# Designing a nanobody against a Deinococcus VapC toxin

The target is a VapC family toxin from a Deinococcus type II toxin-antitoxin system.

Target sequence: MTTLAYLDTNALVKLYLPEAGGEEVVKLLDVVDGVVTSTLSYPESRSVFARALDRGLLGEEKYTEVLLAFEQDWPLAVRIEMTETIYRRAGDLMKPHPRLRTMDAVHLASALEAHRKYKLRFLTFDKVLREAAVALLGKKTVE

Starting nanobody, numbered sequentially along its chain: QVQLQESGGGLVQAGGSLRLSCAASGNIFDSFKMGWYRQAPGKEREFVAAILLVSITKYADSVKGRFTISRDNAKNTVYLQMNSLKPEDTAVYYCASGSGDYWGQGTQVTVSS

Predicted starting complex, target first:
């Protein structure tokens, strides 16, 4: 049975940047069969890398290395498209979970879609998103 | 139907190097962890190395620092670069999916002392 780690953007980028929590992401990936995320994670991750360069957290050489690694990894992830089903589901999450941000709701809607086909282990470092994920995916599915 | 085909095995002297290749047919390679396993005569098959993302790899303690797993997505191929080979590395090496659903037929590696 295939088990995938769902990573939101903040968890995903920890694989490439020297940020706290990266070890937890790596440990999870050691015990799963693959990675799943939203296609939204692509532009979100690119924004994080660009801001890291702009703020001086990365030099030009390191930025180039990070981007190359990310681009090599991106096709290896299962990528959930932002279809009409996904964004309507994300919208439906807002009333019962009014503290979710738009991007968090898209991630949760995408995770719900992936869970129809795969056993998931959902990892986020955002407390509000984690609480909503527990409510919708179940405590055993959420890290 | 997914098929895995290993190549690159052979006879090598201790201290030498070999590079194994595993060609995968189909799309399943793109989204799943791939691994190398080995089986010496009379022993159980054991884990050698796995790769999920380009930089997300795992190695058995016995091969750390000597073996390197990598993948080339354009060629649907996983590699095992084996350096500083020892006689105890002698085995049939198998490429496999991380889920264990697909295995190659194996390639023989023999390391002479």
């Amino acid at each position: 049975m295939t088990t995938l780690a769902y990573l939101d953007t903040n968890a995903l980028v920890k694989l490439y940047l020297p940020e706290a929590g990266g070890e937890e992401v790596v440990k999870l990936l050691d015990v799963v069969d693959g990675v799943v995320t939203s296609t939204l994670s692509y532009p979100e991750s690119r924004s994080v890398f660009a801001r890291a360069l702009d703020r001086g957290l990365l030099g030009e050489e390191k930025y180039t290395e990070v981007l190359l690694a990310f681009e090599q990894d991106w096709p290896l992830a299962v990528r959930i498209e932002m279809t009409e089903t996904i964004y309507r589901r994300a919208g439906d999450l807002m009333k019962p979970h009014p503290r979710l941000r738009t991007m968090d709701a898209v991630h949760l809607a995408s995770a719900l879609e992936a869970h129809r086909k795969y056993k998931l282990r959902f990892l986020t470092f955002d407390k509000v998103l984690r609480e909503a994920a527990v409510a919708l995916l179940g405590k055993k599915t959420v890290e | 139907q997914v098929q895995l085909q290993e190549s690159g095995g052979g006879l090598v002297q201790a201290g030498g190097s070999l590079r194994l290749s595993c060609a995968a047919s189909g799309n399943i390679f793109d989204s799943f962890k791939m691994g190398w396993y080995r089986q010496a005569p009379g022993k159980e098959r054991e884990f050698v190395a796995a790769i999920l993302l380009v930089s997300i790899t795992k190695y058995a303690d016995s091969v750390k620092g000597r073996f390197t797993i990598s993948r080339d997505n354009a060629k649907n191929t996983v590699y095992l670069q084996m350096n500083s080979l020892k006689p105890e590395d002698t085995a049939v090496y198998y490429c496999a999916s991380g889920s264990g659903d697909y295995w190659g037929q194996g390639t023989q590696v023999t390391v002479s002392s």

All structures and outcomes here are computed rather than measured, with each substitution judged from a predicted interface.

## What do p.Lys33Asp and p.Lys58Ser do?

They are predicted to impair binding severely, so the starting nanobody remains the baseline. In binder CDR1, Lys33 donates hydrogen bonds to the backbone of target Asp30 and Val32, while Lys58 in CDR2 forms a salt bridge with target Asp30. The candidate loses these interactions and shifts position. Removing positive charge and adding an acid probably suits this acidic patch poorly.

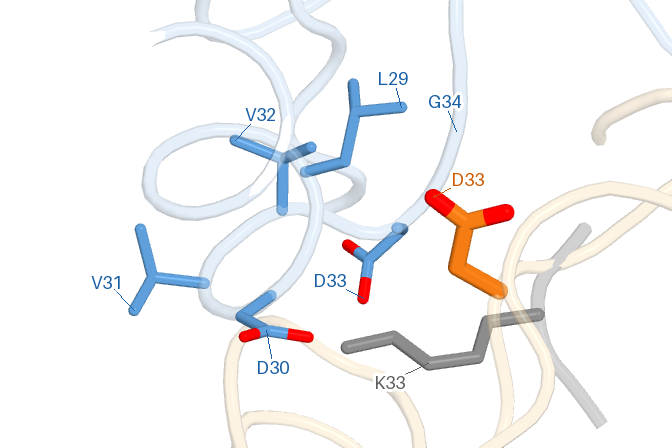
Substitution p.Lys33Asp beside target Asp30, Val32 and Asp33, with the old side chain gray, the new one orange and target residues blue. Dashes in these pictures mark polar contacts in a single prediction; the text counts only contacts that most of the models share.

## How do p.Leu53Ile and p.Gly98Ala fare?

This pair is predicted to be harmful and is dropped. Binder Ile53 in CDR2 still meets target Asp73 and Leu76, and position 98 in CDR3 still only grazes target Asp33. However, the nanobody shifts and its Lys33 loses a backbone hydrogen bond to that aspartate, which may explain the cost.

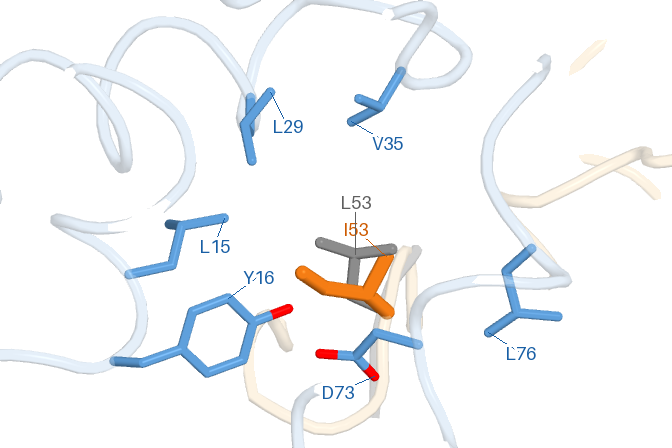
Substitution p.Leu53Ile beside target Asp73 and Leu76.

## What follows from p.Phe32Asn and p.Leu53Lys?

The candidate is predicted to bind far less well, so the baseline stays. Binder Phe32 in CDR1 ordinarily touches target Thr2, and Leu53 meets target Asp73 and Leu76. With both replaced, the nanobody cannot be placed reliably, leaving no new contacts to interpret.

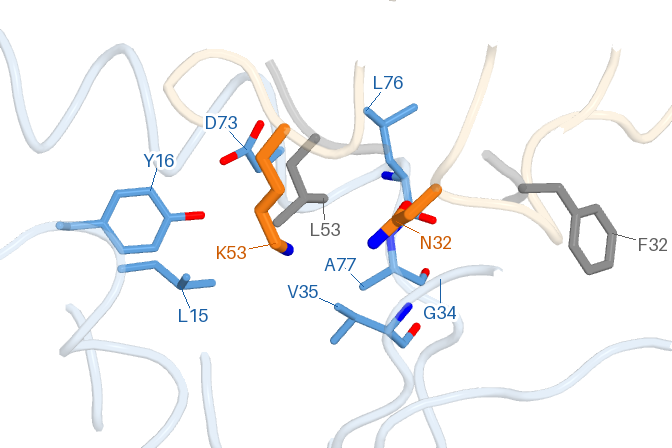
Substitutions p.Phe32Asn and p.Leu53Lys with target Val35, Asp73 and Leu76.

## Do p.Ser31Ile and p.Asp101Ser matter?

They are predicted to be harmless but bring no gain, and neither is kept. Binder position 31 in CDR1 trades target Val78 for Leu76, plausibly an even exchange. Position 101 in CDR3 has no lasting contact either way.

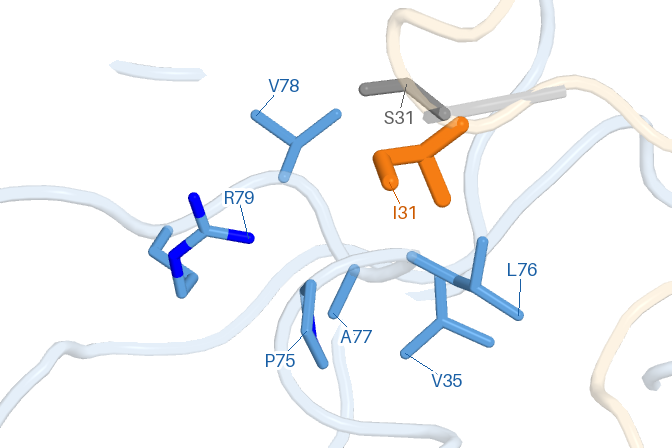
Substitution p.Ser31Ile near target Leu76 and Val78.

## What about p.Leu53Phe with p.Ser99Asn?

Together they are predicted to improve binding, and this candidate becomes the baseline. Binder Phe53 keeps leucine's contacts with target Asp73 and Leu76 and also reaches Leu15, Leu29 and Val35. As the nanobody shifts, its Phe32 moves onto target Gly34 and Val35.

The larger ring seems to fill a hydrophobic patch, whereas CDR3 position 99 only brushes target Asp33 before and after. Neither substitution is tested alone, however.

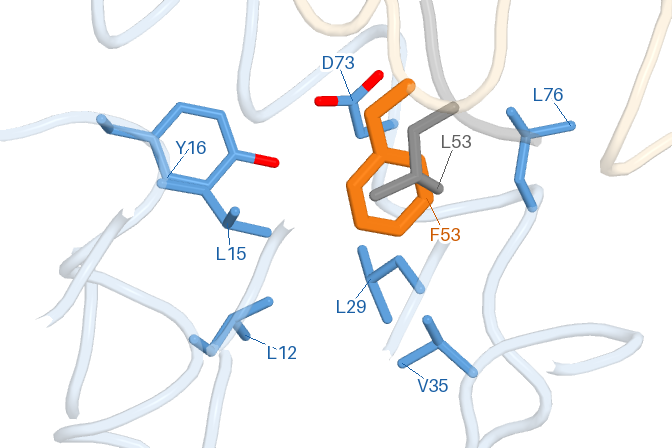
Substitution p.Leu53Phe among target Leu15, Leu29, Val35, Asp73 and Leu76.

## How do p.Phe53Val and p.Val54His compare?

They are predicted to be very harmful and are discarded. Of the ring's target partners, binder Val53 retains only Asp73. Neighboring His54 preserves valine's packing against target Ala69 and Gln72 and its backbone hydrogen bond to Asp73. Lost hydrophobic contact probably contributes, though histidine may carry its own cost.

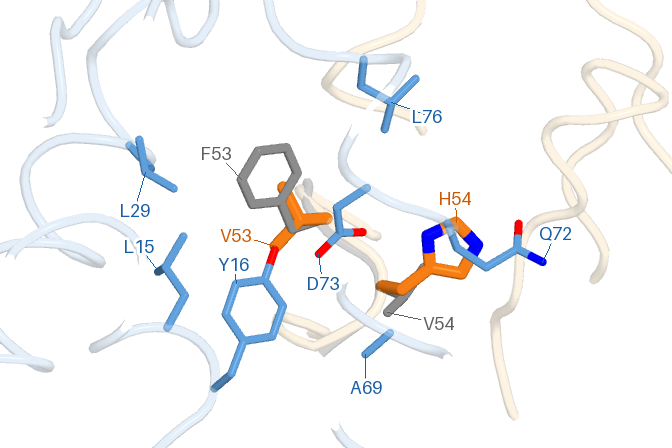
Substitutions p.Phe53Val and p.Val54His near target Ala69, Gln72 and Asp73.

## What happens with p.Phe32Gly and p.Leu52Met?

Binding is predicted to be impaired, and the baseline holds. Glycine gives up binder Phe32's packing along target Asp33, Gly34 and Val35. In CDR2, Met52 adds target Val32 and Gly34 to leucine's contact with Leu29, but the nanobody shifts and its Phe53 leaves target Leu29. The longer side chain apparently cannot offset these losses.

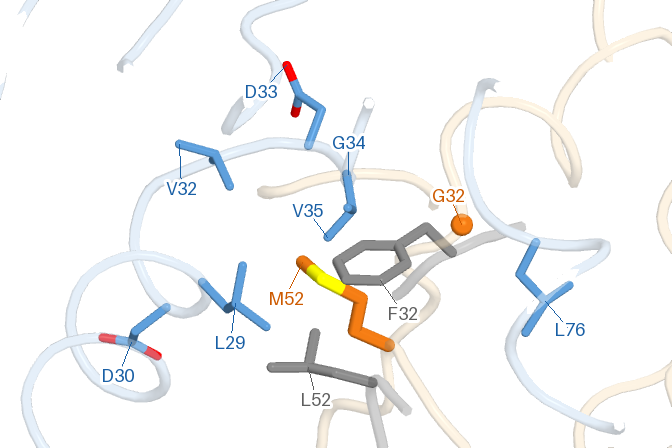
Substitutions p.Phe32Gly and p.Leu52Met beside target Leu29, Val32, Gly34 and Val35.

## What do p.Leu52Ile and p.Ser55Val do?

The pair is predicted to be helpful, and both enter the baseline. Binder position 52 stays against target Leu29. Where Ser55 in CDR2 merely skims target Leu15, Val55 rests against target Tyr16, and binder Ile56 gains contact with target Leu29. Compact nonpolar side chains may settle the loop onto this hydrophobic surface.

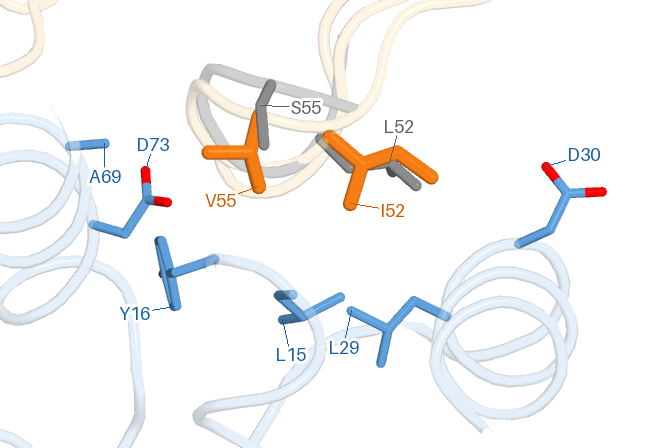
Substitutions p.Leu52Ile and p.Ser55Val near target Leu15, Tyr16 and Leu29.

## How do p.Phe53Asn and p.Val55Thr fare?

These are predicted to impair binding and are not retained. Binder Asn53 touches only target Asp73, abandoning the ring's hydrophobic partners. Thr55 still meets target Tyr16 but replaces a methyl group with a hydroxyl. The loop probably buries less nonpolar surface.

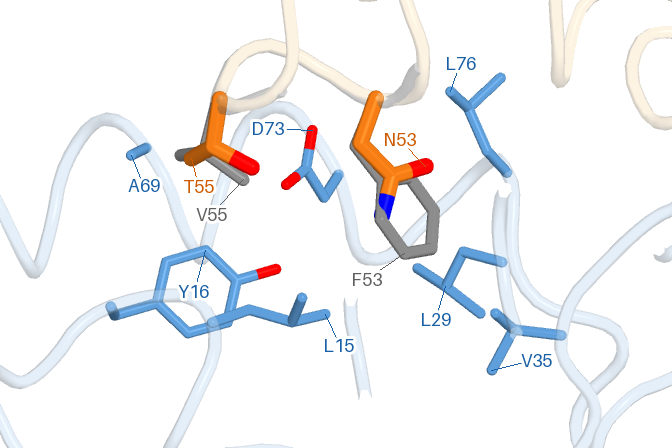
Substitutions p.Phe53Asn and p.Val55Thr with target Tyr16, Leu29 and Asp73.

## What follows from p.Val54Trp and p.Val55Leu?

A harmful effect is predicted, leaving the baseline unchanged. Binder Trp54 keeps the backbone hydrogen bond to target Asp73 but trades packing there for target Leu68. Position 55 moves from target Tyr16 to Ala69, and binder Ile56 loses target Leu29. The added bulk may disturb the loop's fit.

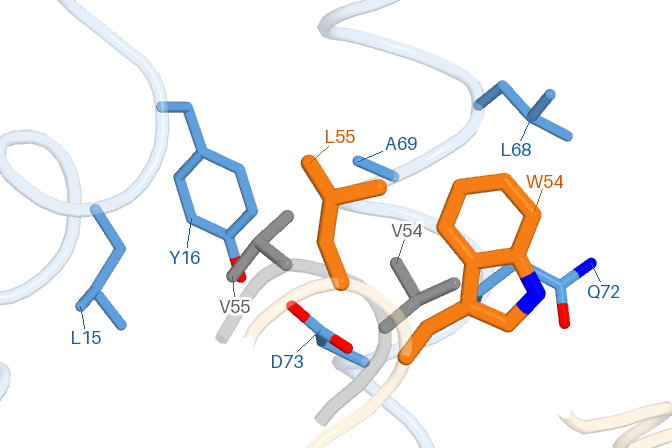
Substitutions p.Val54Trp and p.Val55Leu near target Tyr16, Leu68 and Ala69.

## What about p.Phe29Leu with p.Ile52Thr?

This combination is predicted to be harmless, with no advantage to carry forward. Binder position 29 in CDR1 keeps target Val78 and exchanges Leu76 and Ala77 for Tyr118. Binder Thr52 loses contact with target Leu29, while Val55 gains target Leu15. The gains and losses may balance.

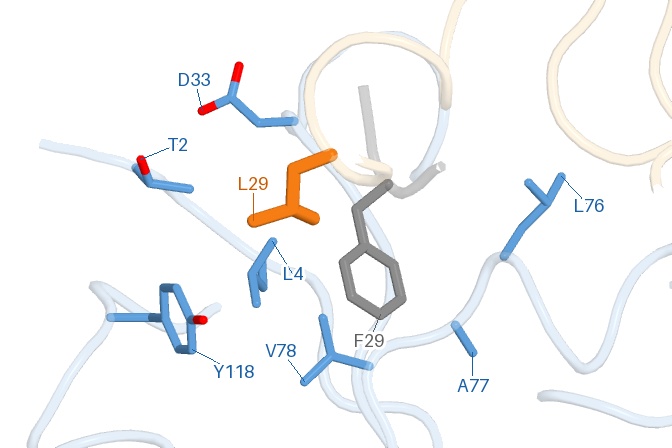
Substitution p.Phe29Leu among target Leu76, Ala77, Val78 and Tyr118.

## Do p.Lys33Arg and p.Phe53Val matter?

They are predicted to be harmful, so both are dropped. Binder Arg33 gains a salt bridge to target Asp30 but loses lysine's hydrogen bond to the target Leu29 backbone. Val53 again reaches only target Asp73, suggesting that the new charge pair cannot make up for the missing ring.

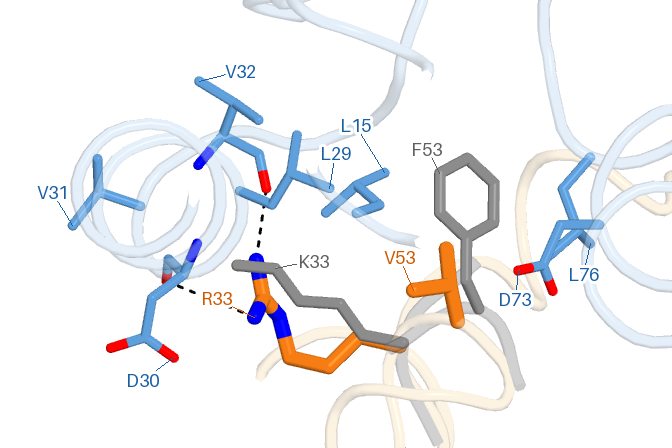
Substitutions p.Lys33Arg and p.Phe53Val beside target Leu29, Asp30 and Asp73.

## What happens with p.Ile28Arg and p.Phe53Glu?

The pair is predicted to be harmless overall, and the baseline stays. Binder Glu53 loses the ring's hydrophobic contacts and sits beside the like-charged target Asp73. In CDR1, Arg28 keeps contact with target Leu76 and adds a hydrogen bond to the Ala77 backbone, although it approaches target Arg79. That bond might compensate, but the contacts do not fully explain the result.

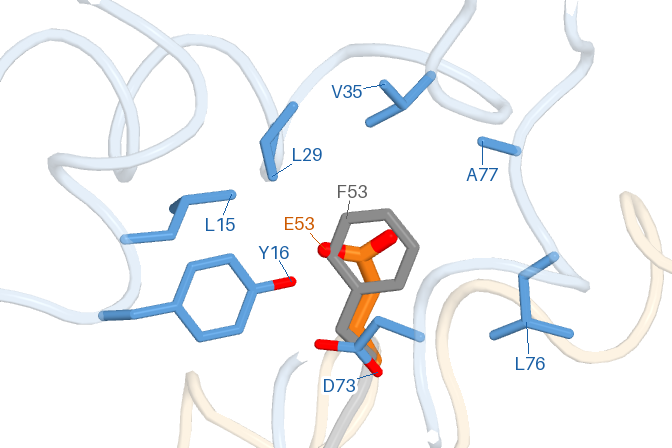
Substitution p.Phe53Glu near target Leu29, Val35 and Asp73.

## How do p.Ile28Met and p.Val55Tyr compare?

Predicted to impair binding, they are set aside. Binder position 28 still touches target Leu76, and Tyr55 reaches target Ala69 as well as Tyr16. However, binder Ile56 loses target Leu15 and Leu29, so the large ring may gain contact at its neighbor's expense.

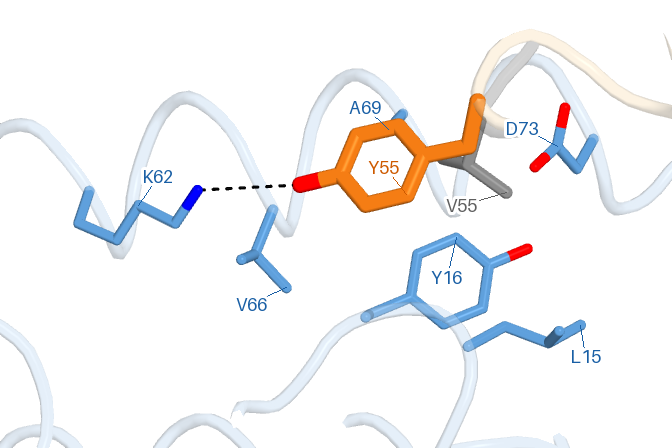
Substitution p.Val55Tyr beside target Tyr16 and Ala69.

## What do p.Phe29Gly and p.Ser31Asp do?

The substitutions are predicted to be harmful and are not adopted. Glycine removes binder Phe29's packing against target Leu76, Ala77 and Val78, while position 31 still only grazes Leu76. Unlike leucine, glycine offers no alternative hydrophobic contact, which may account for the decline.

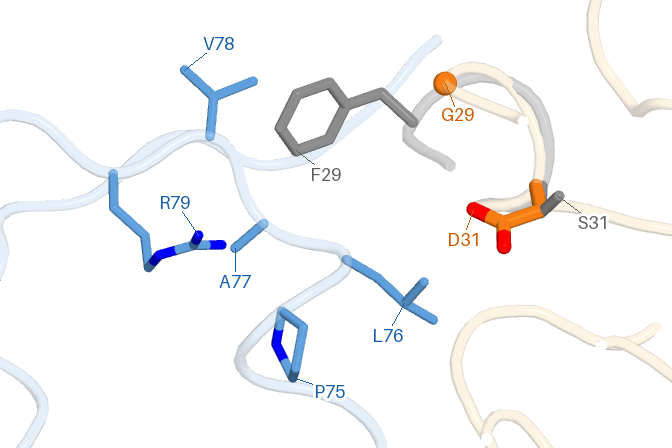
Substitutions p.Phe29Gly and p.Ser31Asp near target Leu76, Ala77 and Val78.

## How do p.Phe32Leu and p.Ile56Val fare?

They are predicted to impair binding, and the baseline stands. Binder Leu32 keeps target Gly34 and Val35 but loses Leu29 and Asp33. Binder Val56 keeps target Val26 but loses Leu15 and Leu29. Both remain hydrophobic, so reduced reach is the likely problem.

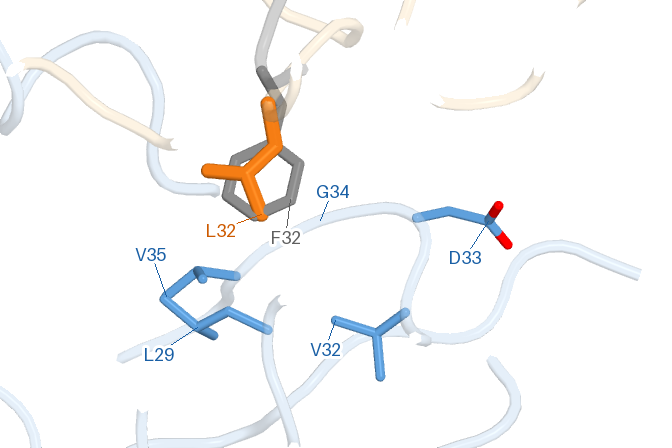
Substitution p.Phe32Leu beside target Leu29, Asp33, Gly34 and Val35.

## What does this target want from a binder?

The best design carries p.Leu52Ile, p.Leu53Phe, p.Ser55Val and p.Ser99Asn. Together they are predicted to improve binding greatly over the start, with a confidently modelled interface.

Final sequence: QVQLQESGGGLVQAGGSLRLSCAASGNIFDSFKMGWYRQAPGKEREFVAAIIFVVITKYADSVKGRFTISRDNAKNTVYLQMNSLKPEDTAVYYCASGNGDYWGQGTQVTVSS

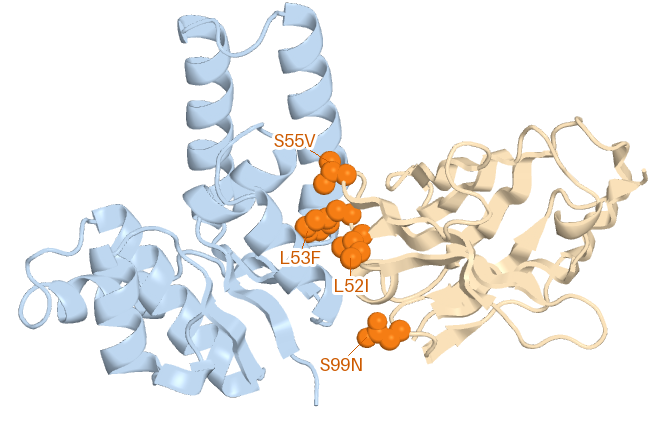
The final complex, with the target pale blue, the binder pale orange and side chains that differ from the start as orange spheres.

The predictions favor a hydrophobic CDR2 with closely matched side chain sizes. Binder Phe53 spans target Leu15, Leu29, Val35 and Leu76, while Ile52 and Ile56 also cover Leu29. Compact valines suit binder position 54, whose backbone bonds to target Asp73, and position 55, against target Tyr16.

In CDR1, they favor nonpolar bulk at position 29 against target Val78, an aromatic ring at 32 over target Gly34 and Val35, and lysine at 33 to bond with the backbone around target Asp30. Binder Ile28 rests on target Leu76, and framework Asn73 adds hydrogen bonds to target Gln72.

The predictions generally disfavor acid at binder position 33, glycine at 29, smaller side chains at 32, 53 or 56, and bulky ones at 54 or 55. All these preferences are inferred from paired substitutions, and the tolerance of Glu53 alongside Arg28 suggests that they depend on context.